# Designing a nanobody against LYR motif-containing protein 2

The target is LYR motif-containing protein 2 from bdelloid rotifers (Bdelloidea), possibly just one domain of it.

Target sequence: MNQLSLKHFIVRSQVVALYRDIMRTLLKIDDQDYRKEMREWARTEFNRCRKLTDLGEIRTQVALGRRHLNELKLTMQMAS

The site is a largely helical surface, and the binder is a 112-residue nanobody with three binding loops, CDR1 to CDR3.

Starting nanobody: EVQLVESGGGLVQAGGSLRLSCVASGISSLKYWAAWYRQPPGNERDWVATIVSKNTAYADSVKGRFTVSRDNAKNTLYLQMNSLEPEDTATYYCWDFRNRIWGQGTLVTVSS

The two are predicted to dock like this:
């Protein structure tokens, strides 16, 4: 009962945090057209993840997203 | 529908070089955010390299040996692999972040 509601809350909070971090990282892209396309991708992905209802699938998507975010962060750091 | 096709794999001696290509048909993320991954036999898919705009990054195991690049006019992503080692043996994939699809992969076998 309470544990399932807590698990849903935690997982949804992780999705929000992930996509906020992605958006913050995308602000580092200098090219305005690239930045616009990447932000639209991130918004689409966020909305897709919000529609998921299975906790296992949501956890998988958060984990994959965190890996991709780390790769993106490395790419933006190496350029600077 | 969007398809990714990797090519350029093959059998090569250690120390050799190969150039992989990934061509996208349709609307993809290759010209914005593109990445190469590889899957060694019996193992999970590992990140190899990423390119975003003019920025690139590489996994530690391939730094200095591999170079990612792209030709946006041809909708093509490249991976130049130099100084190949047996540990580089894997099926190489490009990943389309927009459509969340993999290509079918291109096998690279590096013999000792």
């Amino acid at each position: 009962m309470n544990q399932l509601s807590l698990k849903h809350f935690i997982v949804r909070s992780q999705v929000v945090a992930l996509y906020r971090d992605i958006m913050r990282t995308l602000l580092k892209i200098d090219d305005q057209d690239y930045r616009k396309e990447m932000r639209e991708w991130a918004r689409t992905e966020f909305n897709r993840c919000r529609k998921l209802t299975d906790l296992g699938e949501i956890r998988t998507q958060v984990a994959l997203g965190r890996r991709h975010l780390n790769e993106l962060k490395l790419t933006m750091q190496m350029a600077s | 529908e969007v398809q990714l096709v990797e090519s350029g794999g093959g059998l090569v001696q250690a120390g050799g070089s190969l150039r992989l290509s990934c061509v996208a048909s349709g609307i993809s993320s290759l010209k914005y955010w593109a990445a190469w991954y590889r899957q060694p036999p019996g193992n999970e898919r590992d990140w190899v390299a990423t390119i975003v705009s003019k920025n690139t990054a590489y996994a530690d195991s391939v730094k200095g040996r591999f170079t990612v690049s792209r030709d946006n006019a041809k909708n093509t992503l490249y991976l130049q692999m130099n100084s190949l080692e047996p540990e580089d043996t894997a099926t190489y994939y490009c990943w389309d972040f927009r459509n969340r699809i993999w290509g079918q992969g291109t096998l690279v076998t590096v013999s000792s």

Numbering is sequential along each chain rather than following an antibody scheme. At the start, CDR1 meets target Tyr34 and the Met38/Trp41 patch, CDR2 lies near target Thr75, CDR3 reaches target Glu45 and His68, and the framework covers target Glu71. Every replacement is in the nanobody, and its contact partners are target residues.

All structures and effects on binding are computed, not measured, and reflect how a structure prediction model rates the interface.

## 1. Positions 31, 52 and 100

What happens with p.Lys31Trp, p.Val52Ile and p.Arg100His? In CDR1, Lys31 makes a backbone hydrogen bond to target Tyr34. In CDR2, Val52 touches target Ile29, Leu72 and Thr75. In CDR3, Arg100 salt-bridges target Glu45, hydrogen-bonds to Gln61 and lies near the like-charged Arg48.

Prediction: The design underperforms the start by a wide margin in silico, with no reliable placement. Mostly neutral histidine probably cannot sustain the salt bridge, though added bulk elsewhere may contribute.

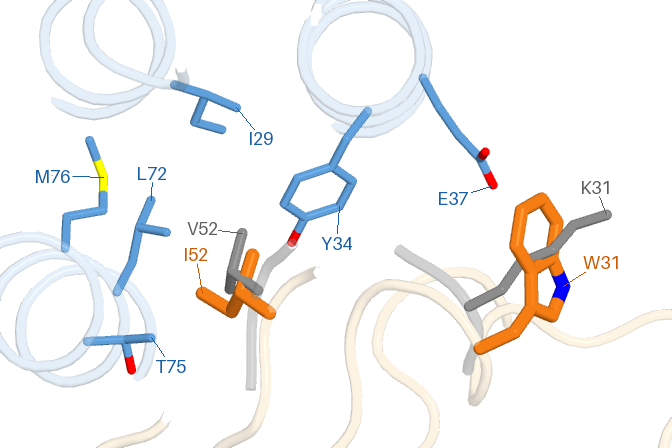
p.Val52Ile and p.Lys31Trp near target Ile29, Tyr34 and Thr75, with old side chains gray, new ones orange and target residues blue. Here and below, any dashes link polar atoms that lie close in one sampled model; the text follows the consensus of the predictions, so the two can differ.

## 2. Positions 32, 50 and 97

How do p.Tyr32Phe, p.Thr50His and p.Phe97Asn fare? Tyr32 (CDR1) rests against target Tyr34 and Glu37, while Thr50 (CDR2) grazes Glu71 and Thr75. Phe97 (CDR3) contacts target His68, and its backbone hydrogen-bonds to Trp41.

Prediction: In silico, this design underperforms badly and finds no convincing orientation. Losing the ring at 97 or crowding position 50 could be responsible.

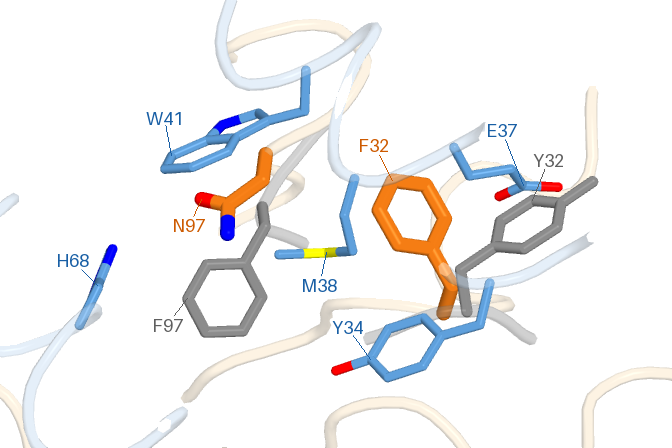
p.Tyr32Phe and p.Phe97Asn with target Tyr34, Trp41 and His68.

## 3. Positions 50 and 53

What do p.Thr50Ser and p.Ser53Lys do in CDR2? Thr50 only skims target Glu71 and Thr75, and Ser53 leans on Tyr34.

Prediction: The design outperforms the start in silico and becomes the running best, carrying both replacements forward. Ser50 settles against target Thr75, while Lys53 keeps the Tyr34 contact and salt-bridges Asp31 in a target loop. Lysine's reach and positive charge plausibly help, although the two replacements are not separated.

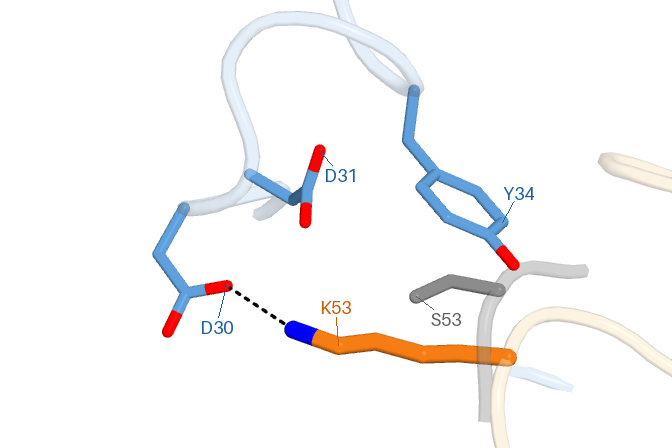
p.Ser53Lys beside target Asp30, Asp31 and Tyr34.

## 4. Positions 32, 55 and 98

What follows from p.Tyr32Pro, p.Asn55Trp and p.Arg98Ala? Tyr32 now touches target Asp33, Tyr34 and Glu37. Asn55 (CDR2) lies against target Thr75, and Arg98 (CDR3) salt-bridges Glu37.

Prediction: It heavily underperforms the running best in silico. Trp55 spreads across target Ile29, Thr75, Met76 and Ala79, but Pro32 contacts only Met38 and Ala98 just brushes Trp41. Losing the salt bridge and CDR1's contacts with target Tyr34 may outweigh the extra hydrophobic coverage.

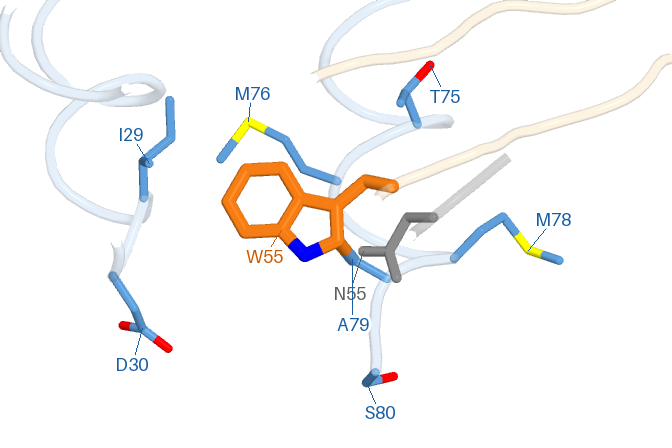
p.Asn55Trp among target Ile29, Thr75, Met76 and Ala79.

## 5. Positions 50, 57 and 100

What is the effect of p.Ser50Gln, p.Ala57Ile and p.Arg100Thr? Ser50 touches target Thr75, Ala57 (CDR2) touches Leu74 and Thr75, and Arg100 engages Glu45, Arg48 and Gln61.

Prediction: The design greatly underperforms in silico, and its position is unresolved. Larger side chains may crowd the target helix at Thr75, while threonine offers Glu45 no countercharge.

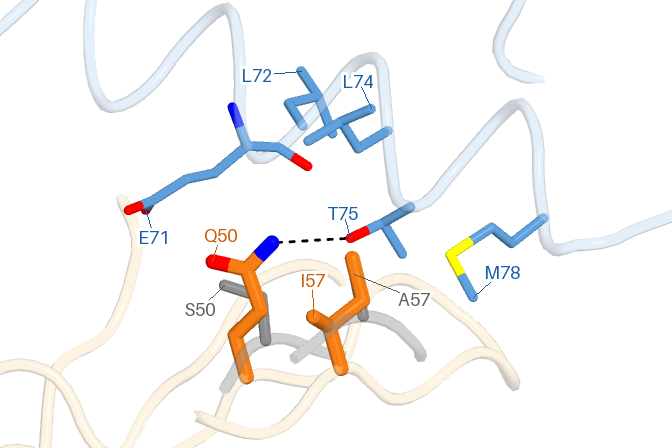
p.Ala57Ile and p.Ser50Gln facing target Glu71, Leu74 and Thr75.

## 6. Positions 53 and 55

How does the nanobody respond to p.Lys53Ser and p.Asn55Gly? Lys53 pairs with target Asp31 and touches Tyr34, while Asn55 contacts Thr75.

Prediction: In silico it underperforms by a long way, with no dependable binding geometry. Losing the charge pair may matter, but the start also has Ser53, so that residue alone is an incomplete explanation.

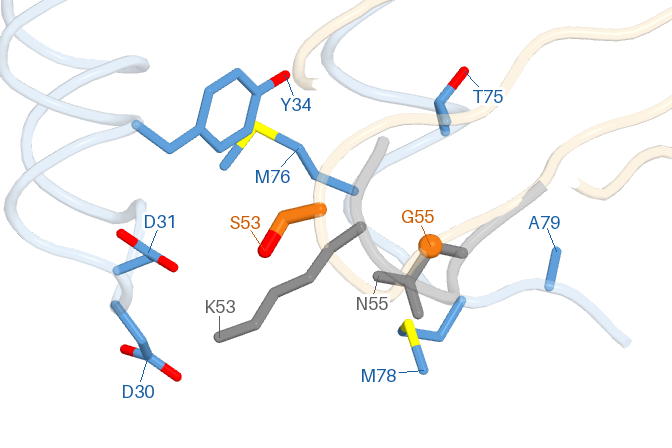
p.Lys53Ser and p.Asn55Gly with target Asp31, Tyr34 and Thr75.

## 7. Positions 32 and 57

Where do p.Tyr32Thr and p.Ala57Ser lead? Tyr32 covers target Asp33, Tyr34 and Glu37, and Ala57 meets Leu74 and Thr75.

Prediction: This pair underperforms the running best in silico. Ser57 adds a hydrogen bond to target Thr75, while Thr32 keeps Tyr34 and Glu37 but loses Asp33. The new bond may bring little benefit, since polar groups give up bonds to water on burial.

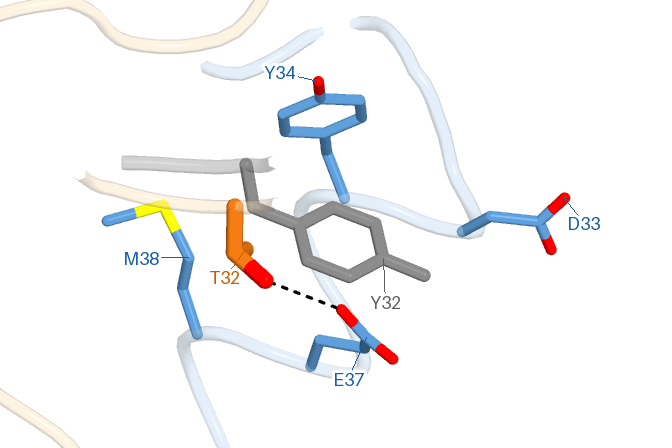
p.Tyr32Thr next to target Asp33, Tyr34 and Glu37.

## 8. Positions 28 and 98

What comes of p.Ser28Ile and p.Arg98Tyr? Ser28 (CDR1) grazes target Glu37, the salt-bridge partner of Arg98.

Prediction: The result is a design that underperforms sharply in silico. Ile28 makes no lasting contact, and Tyr98 lies against target Trp41. That aromatic contact seems a poor trade for the charge pair.

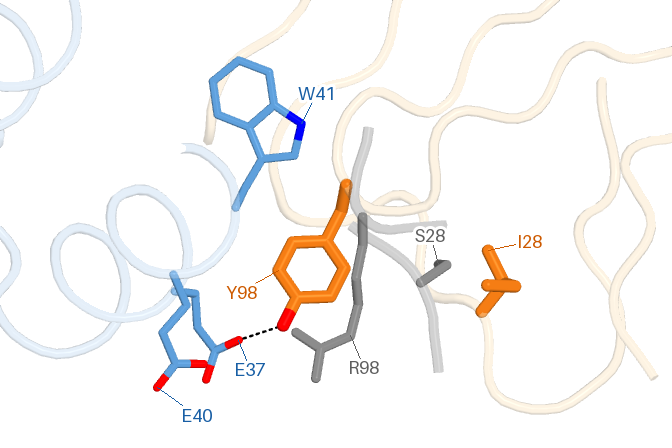
p.Arg98Tyr and p.Ser28Ile near target Glu37, Glu40 and Trp41.

## 9. Positions 29, 55 and 98

What happens with p.Ser29Ile, p.Asn55Asp and p.Arg98Glu? Ser29 (CDR1) brushes target Glu37, Asn55 touches Thr75, and Arg98 pairs with Glu37.

Prediction: No credible complex emerges, and the design underperforms severely in silico. Charge reversal at 98 probably turns attraction to target Glu37 into repulsion, though the other replacements may add to the loss.

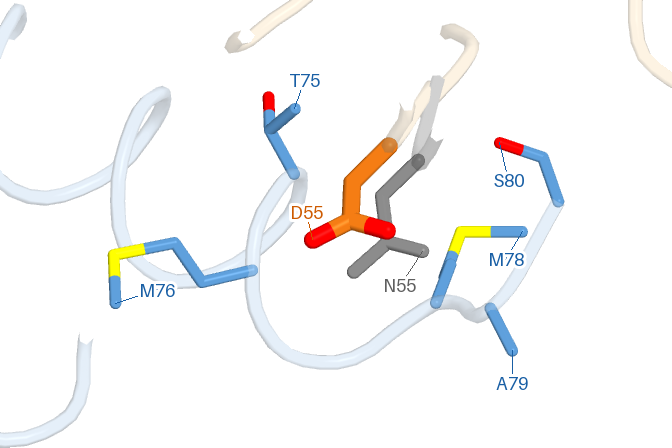
p.Asn55Asp alongside target Thr75, Met76 and Ala79.

## 10. Positions 32 and 98

How do p.Tyr32Ile and p.Arg98Ser fare? Tyr32 contacts target Asp33, Tyr34 and Glu37, and Arg98 salt-bridges Glu37.

Prediction: Together they underperform by a large margin in silico. Ile32 touches target Tyr34, Glu37 and Met38 and makes a backbone hydrogen bond to Tyr34, while Ser98 only skims Trp41. The missing salt bridge could mask any benefit from isoleucine.

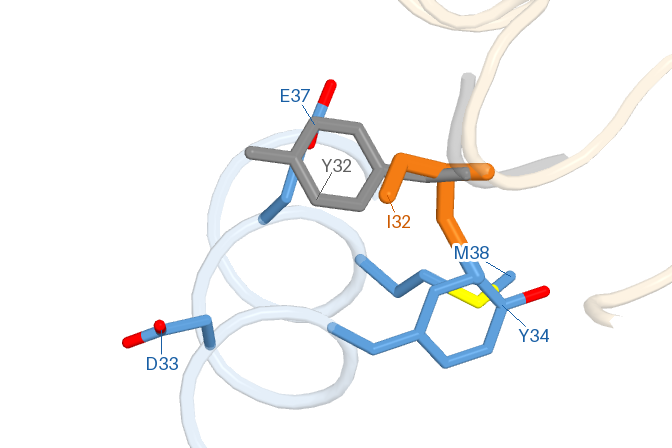
p.Tyr32Ile with target Tyr34, Glu37 and Met38.

## 11. Positions 56, 98 and 100

What do p.Thr56Asn, p.Arg98Lys and p.Arg100Leu do? Thr56 (CDR2) lightly touches target Thr75, while Arg98 and Arg100 pair with Glu37 and Glu45 respectively.

Prediction: In silico, the design underperforms drastically and cannot be placed reliably. Lysine preserves the charge at 98, so suspicion falls more on Leu100, a nonpolar residue at a strongly charged patch.

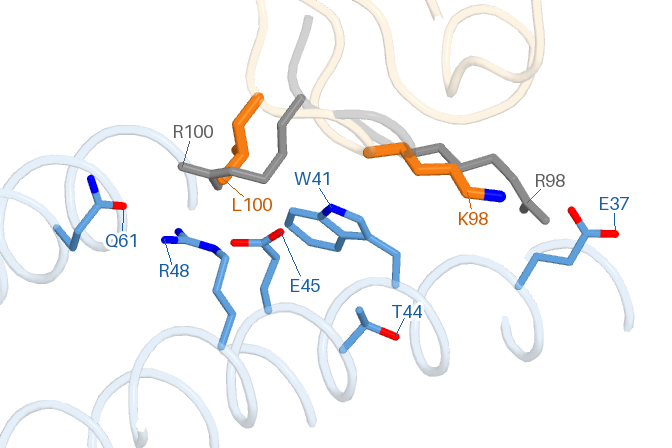
p.Arg100Leu and p.Arg98Lys near target Glu37, Glu45, Arg48 and Gln61.

## 12. Positions 57 and 98

What follows from p.Ala57Phe and p.Arg98Asn? Ala57 sits against target Leu74 and Thr75, and Arg98 bridges to Glu37.

Prediction: This design strongly underperforms in silico, leaving its orientation uncertain. The phenylalanine ring may not fit against the helix, and neutral asparagine cannot form a salt bridge.

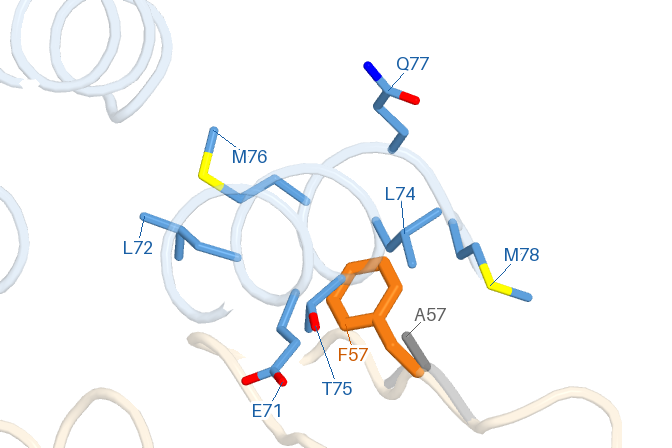
p.Ala57Phe, laid onto the earlier design's pose, beside target Leu74, Thr75 and Met78.

## 13. Positions 28, 32 and 98

What is the effect of p.Ser28Gly, p.Tyr32Asn and p.Arg98Lys? Ser28 grazes target Glu37 and Arg98 salt-bridges it, while Tyr32 touches Asp33, Tyr34 and Glu37.

Prediction: The design underperforms the running best in silico. Gly28 has no steady partner, Asn32 touches target Tyr34 and hydrogen-bonds to Glu37, and Lys98 retains the salt bridge. Keeping that charge may limit the damage, but binder Lys31 and Arg70 both lose hydrogen bonds to target Tyr34.

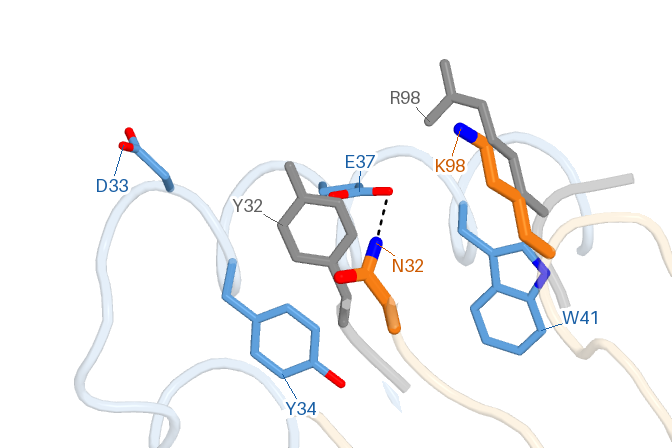
p.Tyr32Asn and p.Arg98Lys around target Tyr34, Glu37 and Trp41.

## 14. Positions 55 and 57

Where do p.Asn55Ser and p.Ala57Gly lead? Both old residues contact target Thr75, and Ala57 also meets Leu74.

Prediction: In silico, this design outperforms the running best and replaces it, so both changes stay. Ser55 just brushes target Thr75 and Met76, and Gly57 skims Leu74 and Thr75. Binder Lys53 and Arg100 fit more closely against target Asp31 and Glu45, suggesting that a slimmer CDR2 lets the nanobody seat better.

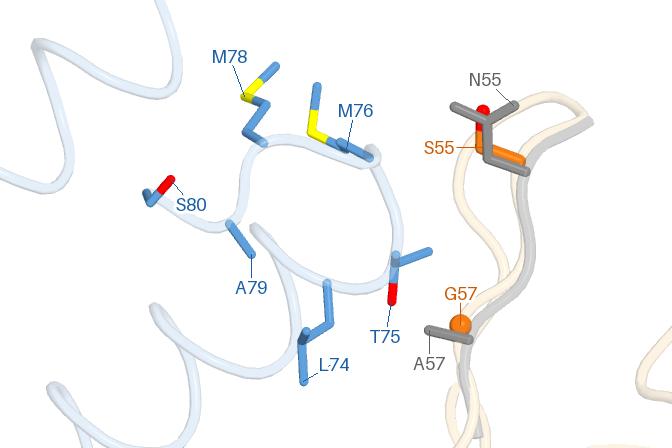
p.Asn55Ser and p.Ala57Gly facing target Leu74, Thr75 and Met76.

## 15. Positions 32 and 53

What comes of p.Tyr32His and p.Lys53Thr? Tyr32 rests on target Tyr34 and Glu37, while Lys53 salt-bridges Asp31 and touches Tyr34.

Prediction: The pair underperforms the running best in silico. Both new residues make backbone hydrogen bonds to target Tyr34, and His32 also hydrogen-bonds to Glu37. These apparently fail to offset two lost salt bridges, from binder position 53 to target Asp31 and from binder Arg98 to target Glu37.

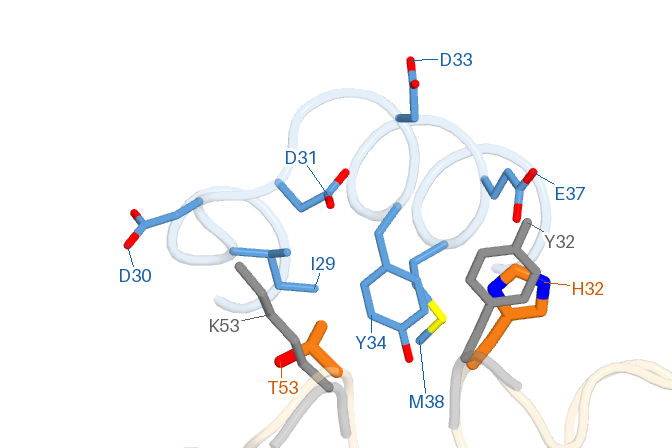
p.Tyr32His and p.Lys53Thr with target Asp31, Tyr34 and Glu37.

## 16. Positions 31, 32 and 55

What happens with p.Lys31Arg, p.Tyr32Leu and p.Ser55Gly? The Lys31 backbone hydrogen-bonds to target Tyr34, Tyr32 touches Tyr34 and Glu37, and Ser55 grazes Thr75 and Met76.

Prediction: It outperforms the running best in silico, and all three replacements are kept. Arg31 has no persistent contact, and Gly55 skims target Thr75 and Met78. Leu32 takes over the backbone hydrogen bond to target Tyr34 and nestles among Tyr34, Glu37, Met38 and Trp41. This deeper hydrophobic fit is a plausible but unisolated cause. Gly55, also present in design 6, appears tolerable here.

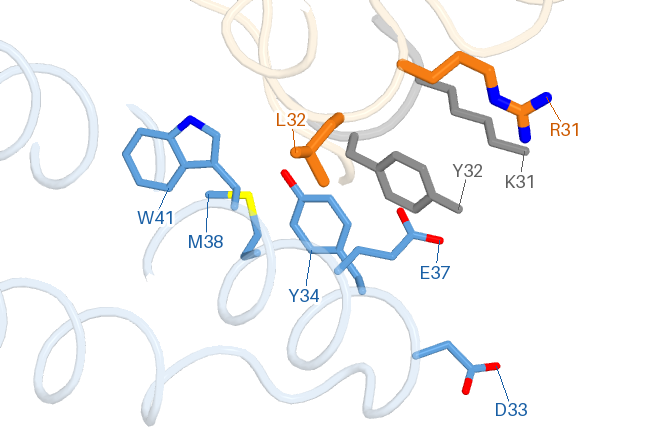
p.Tyr32Leu and p.Lys31Arg near target Tyr34, Glu37, Met38 and Trp41.

## What this target wants from a binder

Design 16 is the overall best, far outperforming the start in silico with a confidently predicted interface. It carries p.Lys31Arg, p.Tyr32Leu, p.Thr50Ser, p.Ser53Lys, p.Asn55Gly and p.Ala57Gly.

Final nanobody: EVQLVESGGGLVQAGGSLRLSCVASGISSLRLWAAWYRQPPGNERDWVASIVKKGTGYADSVKGRFTVSRDNAKNTLYLQMNSLEPEDTATYYCWDFRNRIWGQGTLVTVSS

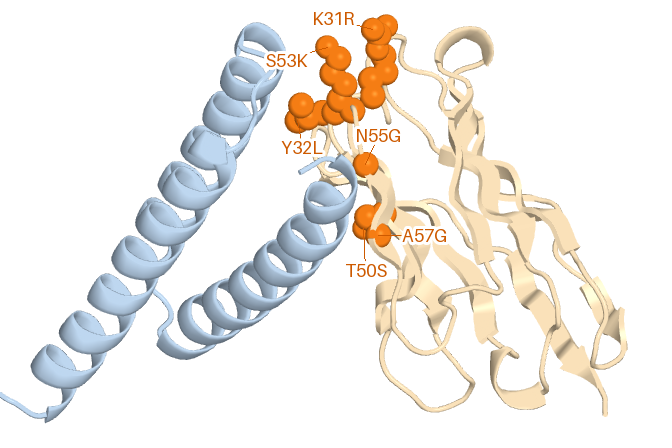
The final complex, with the target pale blue, the nanobody pale orange and side chains that differ from the start as orange spheres.

The predictions favor a hydrophobic center, where binder Leu32, Trp33 and Phe97 together cover target Tyr34, Met38, Trp41, His68 and Leu72. Leucine is the only replacement at 32 found in an improved design. Binder Trp33 is never varied, nor are framework Tyr37 and Trp47, which cover target Glu71 and Leu74.

Around that center, the predictions favor long, positive side chains: binder Lys53 for target Asp31, Arg98 for Glu37 and Arg100 for Glu45. Facing target Thr75, they favor small residues, namely binder Ser50, Gly55 and Gly57, alongside the original Val52.

Since replacements always come in groups, these preferences are inferences. The predictions argue against removing or reversing the three positive charges, adding bulk at 50, 55 or 57, and trading a salt bridge for extra hydrogen bonds or aromatic contact.